Side-chain swaps in a minibinder against an Acinetobacter plasmid stabilization system protein

The target is a plasmid stabilization system protein from Acinetobacter.

Target sequence: MKVIFTKQAENDLEQIADFIALDNPIRALSFIKELEQKSLAIADMPKAFPIVSELPELNIRRRVYQNYSIFFCIEVEGIFIVRILNSTMNYTALFES

Starting binder: EIFAELLRFFESLLSDDGSFSKFFLKYAARIFKRVRRASSFSSEDREYFEKALDLIRRFLEKQ

Every structure and effect on binding described here is a computer prediction, with no laboratory measurement behind it.

The predicted verdict on K22R, I31V and F32L is unchanged binding relative to the starting binder, which serves as the template. In binder helix 2, the smaller V31 still rests on target L29, L32 settles against it too, and position 22 stays free. Binder R34 gains a salt bridge to target D18, while I2, F24 and Y27 lose some packing. Gains and losses may cancel, and the template stays.

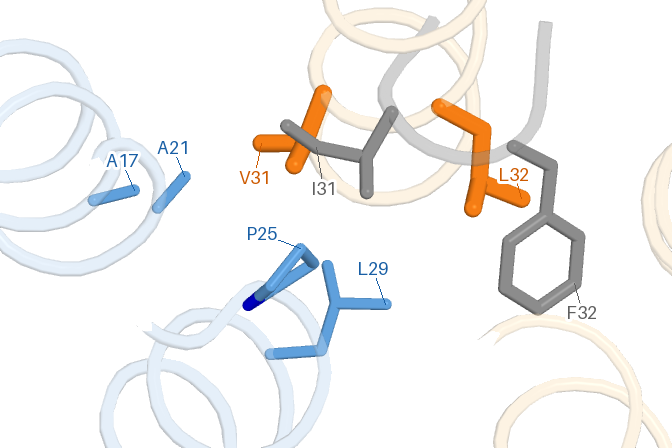
Binder swaps I31V and F32L near target P25 and L29, with old side chains gray, new ones orange and target residues blue. These views use one predicted model apiece and draw its polar contacts as dashes; the text goes by what most predictions agree on, which may be fewer bonds.

The F24W, Y27I and S43P variant is predicted to bind the target about as well as the template. In helix 2, W24 extends its packing from target I32 to L29 and K33 and hydrogen-bonds to the L29 backbone. Binder I27 gives up tyrosine's hydrogen bonds to target D18 but lies against L13, E14, A17 and I32, so those bonds appear replaceable. P43, in helix 3, makes no lasting contact. The swaps are not kept.

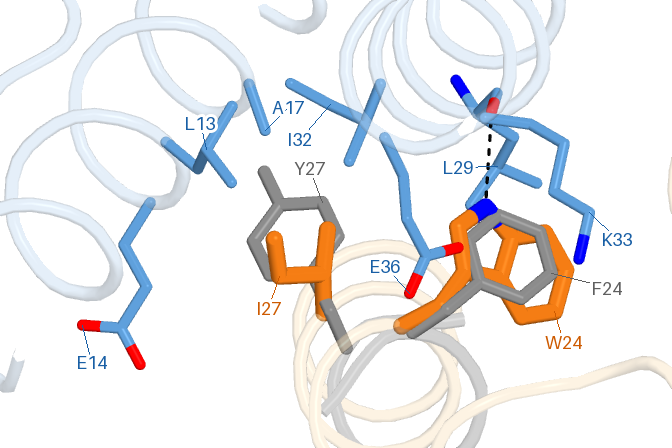
Binder swaps Y27I and F24W with target L13, E14, L29, I32 and K33.

Against the target, the S21D, R30F and R34L form is expected to perform worse than the template, and it has no reliable bound position. In the template, loop residue S21 hydrogen-bonds to target E36, while in helix 2 R30 pairs with target D18 and R34 grazes it. Adding an acid and removing positive charges probably suits these acidic partners poorly.

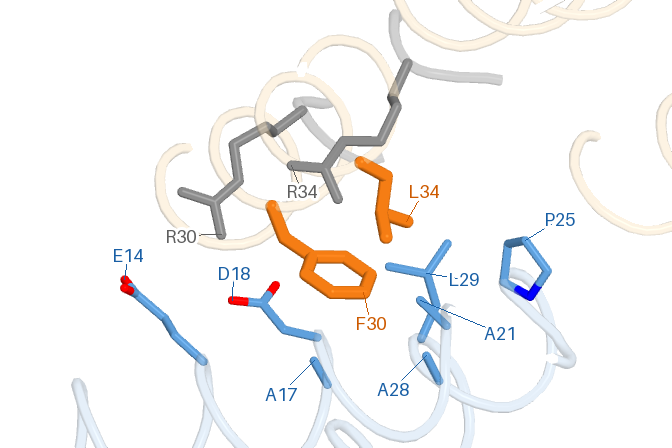
Binder swaps R30F and R34L with target E14, D18 and A21.

The computed verdict on F10D, L13M and Y27H is reduced binding. The binder's placement is uncertain, so the new contacts cannot be read. Histidine may poorly replace the packing of Y27 on target A17, L29 and I32. Binder F10 and L13, in helix 1, have no stable target contact in the template, though a charge at position 10 could disturb the binder's own fold.

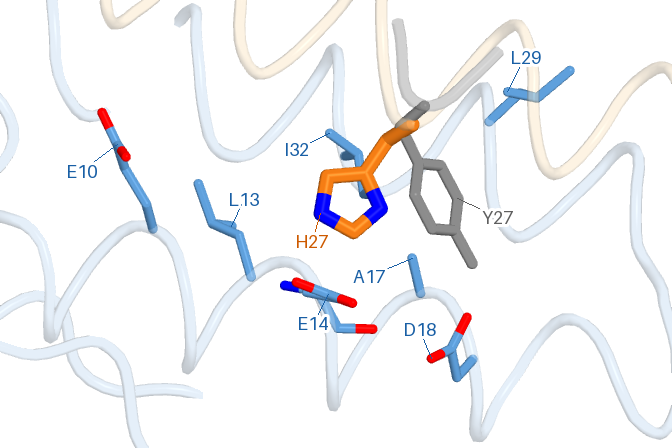
Binder swap Y27H with target A17, D18, L29 and I32.

The F9W and G18P variant binds the target about as well as the template in the prediction. In helix 1, W9 covers target L29 and S30 just as phenylalanine does, and loop position 18 stays off the target. The larger ring finds no new partner here, and neither swap is kept.

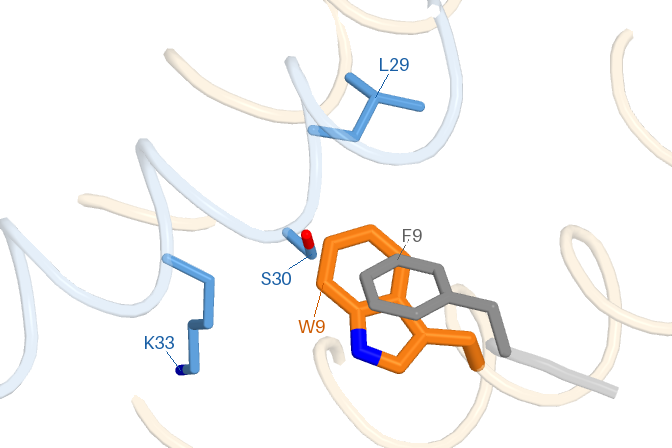
Binder swap F9W with target L29, S30 and K33.

Against the target, the S21K, Y27K and F32W form is predicted to perform worse than the template. No dependable complex emerges. The swaps remove the serine that bonds to target E36, put a charge where Y27 meets the nonpolar target L29 and I32, and enlarge a side chain that only brushes L29. Any of these could contribute.

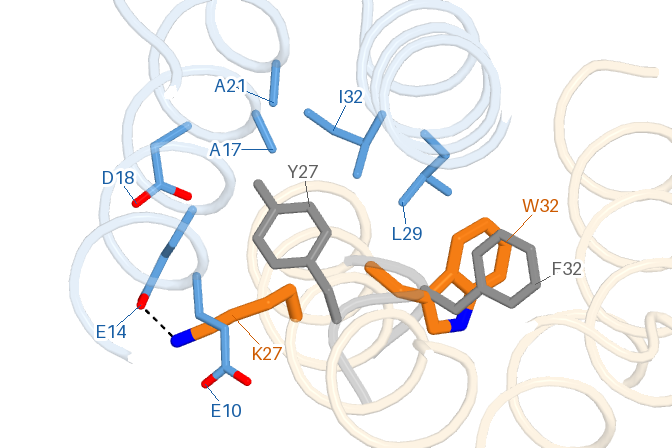
Binder swaps Y27K and F32W with target A17, D18, L29 and I32.

The modelled verdict on F10W, F23Y and F32Y is reduced binding, again without a trustworthy placement. Of the original residues, only F23 in helix 2 is firmly in the interface, against target E10, L13 and E14. An added hydroxyl may be hard to bury there, but its effect cannot be separated from the other swaps.

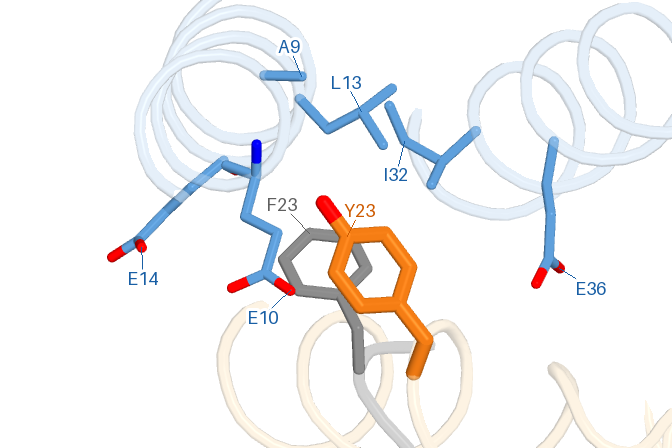
Binder swap F23Y with target E10, L13 and E14.

The F23M and F24W variant is expected to bind the target worse than the template. It replaces neighboring helix 2 rings that sit on target E10, L13, E14 and I32. The resulting complex is too uncertain to explain the loss, and the starting binder remains the template.

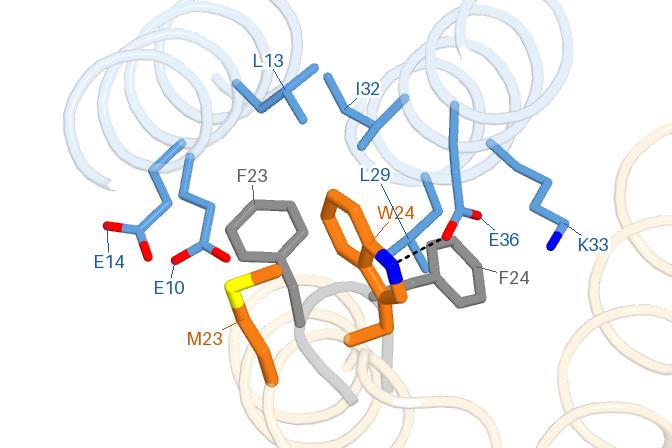
Binder swaps F24W and F23M with target E10, L13, I32 and K33.

Against the target, the L6M form is computed to perform better than the template. This helix 1 position leans on target I26 both before and after, so its contacts do not explain the gain, although the flexible, unbranched methionine may fit more easily. Binder R34 gains a salt bridge to target D18, but that also appears in earlier variants that bring no improvement. L6M joins the template.

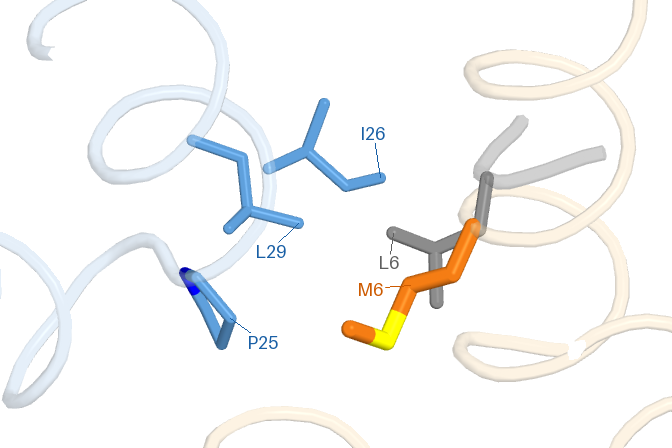
Binder swap L6M with target P25, I26 and L29.

The predicted verdict on F23M with Y27I is greatly improved binding. Binder M23 keeps target E10 and L13, leaves E14, and reaches F5 and E36. Binder I27 gives up the hydrogen bonds to target D18 and nestles against L13, E14 and I32. Elsewhere, binder I2 and M6 gain target P25 and R30 gains target E14, while binder S19 loses its backbone hydrogen bond to target K33.

Neither swap brought a gain in its earlier combination, where both were accompanied by W24 and L6. The slimmer side chains may therefore fit best as a pair around target L13, or depend on binder F24 and M6. Both enter the template.

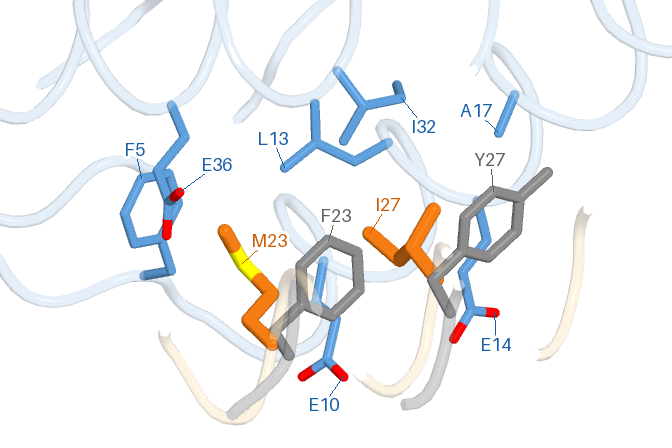
Binder swaps Y27I and F23M with target F5, L13, E14, I32 and E36.

The M6L, I31T and R34N variant is predicted to bind the target worse than this template. Binder L6 touches target I26 as well as P25. T31 holds target L29 but loses A17 and A28, and N34 hydrogen-bonds to target D18 without arginine's packing. Binder R30 also loses its salt bridge to target E14. Thinner packing along helix 2 is a plausible cause, as is the loss of methionine.

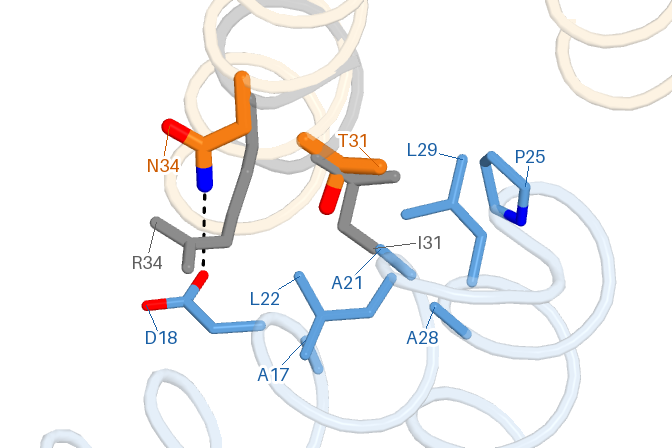
Binder swaps I31T and R34N with target A17, D18, A28 and L29.

Against the target, the M6W and F24Y form is expected to perform far worse than the template. W6 adds target I26 to P25, and Y24 keeps target I32 and K33 while adding packing and a backbone hydrogen bond at L29. However, binder I2 loses target P25 and I31 loses target A28. The bulkier residues may make their new contacts at the expense of the overall fit.

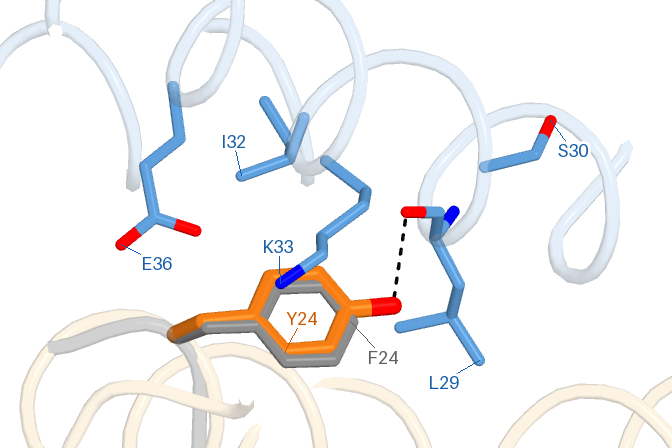
Binder swap F24Y with target L29, I32 and K33.

The computed verdict on F9W, L13Q and I31V is improved binding. In helix 1, W9 retains target I26, L29 and S30 and extends to K33, which the previously unengaged binder position 13 now also meets. V31 keeps target A28 and L29 but lets go of A17. Covering the long lysine side chain may supply the gain, though no swap is tested alone. All three go into the template.

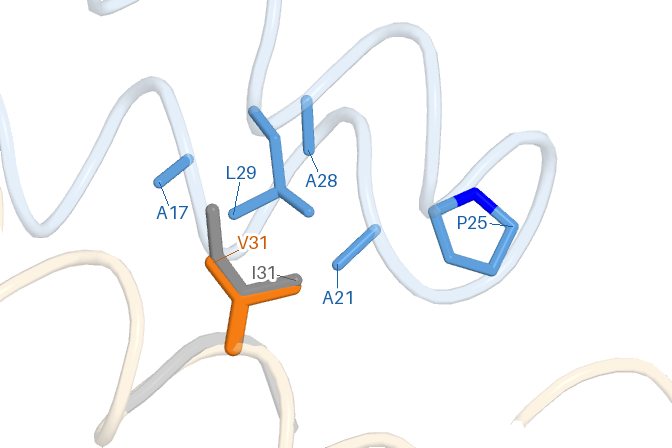
Binder swap I31V with target A17, A28 and L29.

The M6L variant is predicted to bind the target far worse than the template. Methionine lies on target P25 and L29, whereas leucine lies on P25 and I26, and binder V31 shifts from target A28 to P25. The branched side chain may seat the helices differently. Single swaps in both directions now favor methionine over leucine.

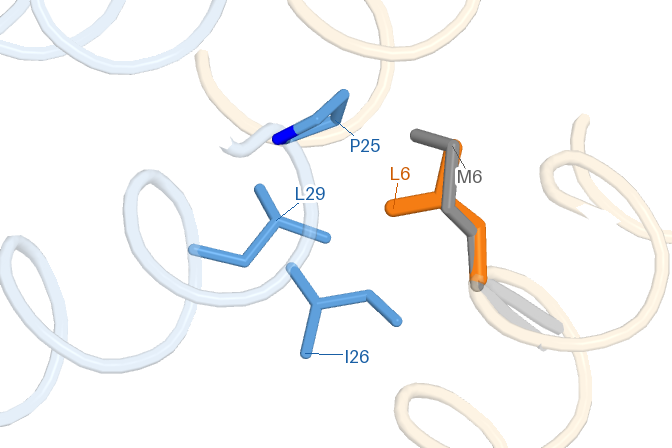
Binder swap M6L with target P25, I26 and L29.

Against the target, the modelled M6L and F24W form performs far worse than the template. L6 again trades target L29 for I26, and V31 again loses target A28. W24 keeps target I32 and K33 and adds packing and a backbone hydrogen bond at L29. Since M6L alone causes a large drop, this shows only that tryptophan does not rescue it.

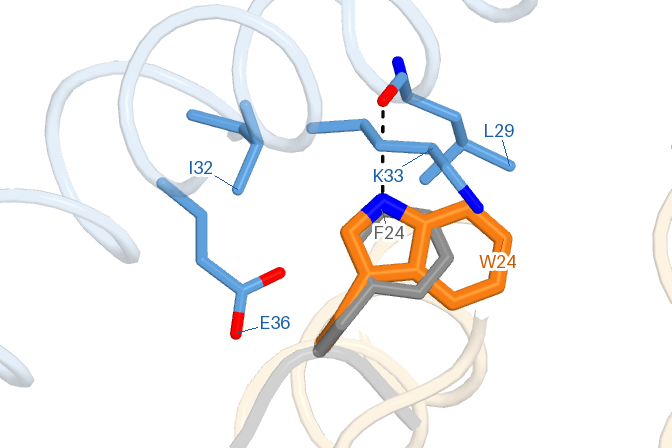
Binder swap F24W with target L29, I32 and K33.

The predicted verdict on I2F is reduced binding. Near the start of helix 1, either side chain rests on target P25, and binder M6 picks up target I26. The contacts offer no clear explanation, though the ring may be too bulky for this spot. Isoleucine stays.

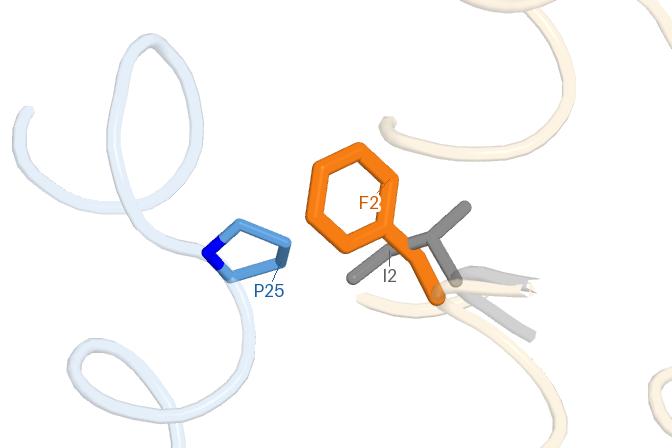
Binder swap I2F with target P25.

The F24E, K26E and A38Q variant, altered along helix 2, is expected to bind the target far worse than the template. E24 keeps target K33 but loses the nonpolar I32 and sits close to the like-charged E36. Position 26 loses its faint touch on target E10, and Q38 only grazes target L22. Among other shifts, binder R30 loses its salt bridge to target D18. Charge repulsion and lost hydrophobic packing are likely causes, and the template stays.

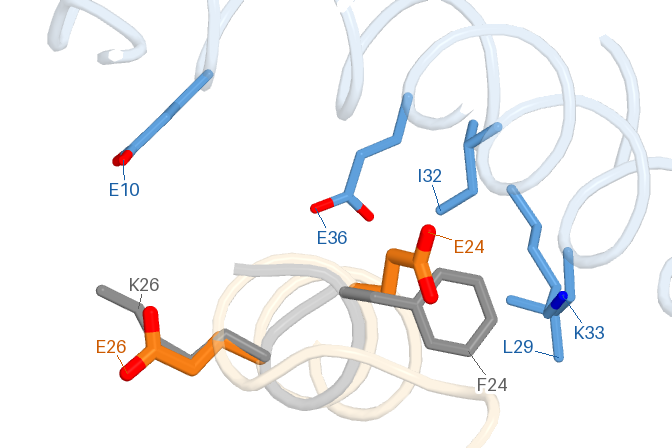
Binder swaps F24E and K26E with target E10, I32, K33 and E36.

The best design carries L6M, F9W, L13Q, F23M, Y27I and I31V. It is predicted to bind far better than the starting binder, with a confidently modelled interface.

Final binder: EIFAEMLRWFESQLSDDGSFSKMFLKIAARVFKRVRRASSFSSEDREYFEKALDLIRRFLEKQ

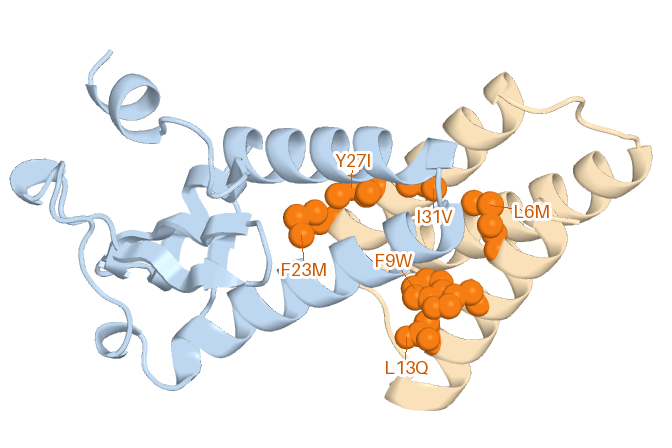
The whole final complex, with the target pale blue, the binder pale orange and side chains that differ from the start as orange spheres.

The predictions favor a binder that meets this target with closely fitted nonpolar side chains on two helices. On helix 1, the clearest preference is methionine at position 6, against target P25 and L29, with isoleucine at 2 also on P25. Binder W9 and Q13 cover target K33, though their support comes from a combined change. On helix 2, the favored set is M23 and I27 together around target L13, F24 on target I32 and K33, and a compact aliphatic residue at 31 on target A28 and L29. Around these, the best design keeps partners for the target's acids: binder S21 for E36, R30 for E14 and D18, and R34 for D18.

The predictions disfavor leucine at binder position 6 and phenylalanine at 2. Less directly, the combined swaps argue against acids at 21 or 24 near target E36, removing the helix 2 arginines, strongly polar residues at 27 or 31, and extra bulk at 6 and 24. Enlarging position 24 repeatedly adds a hydrogen bond, yet no variant that does so improves predicted binding.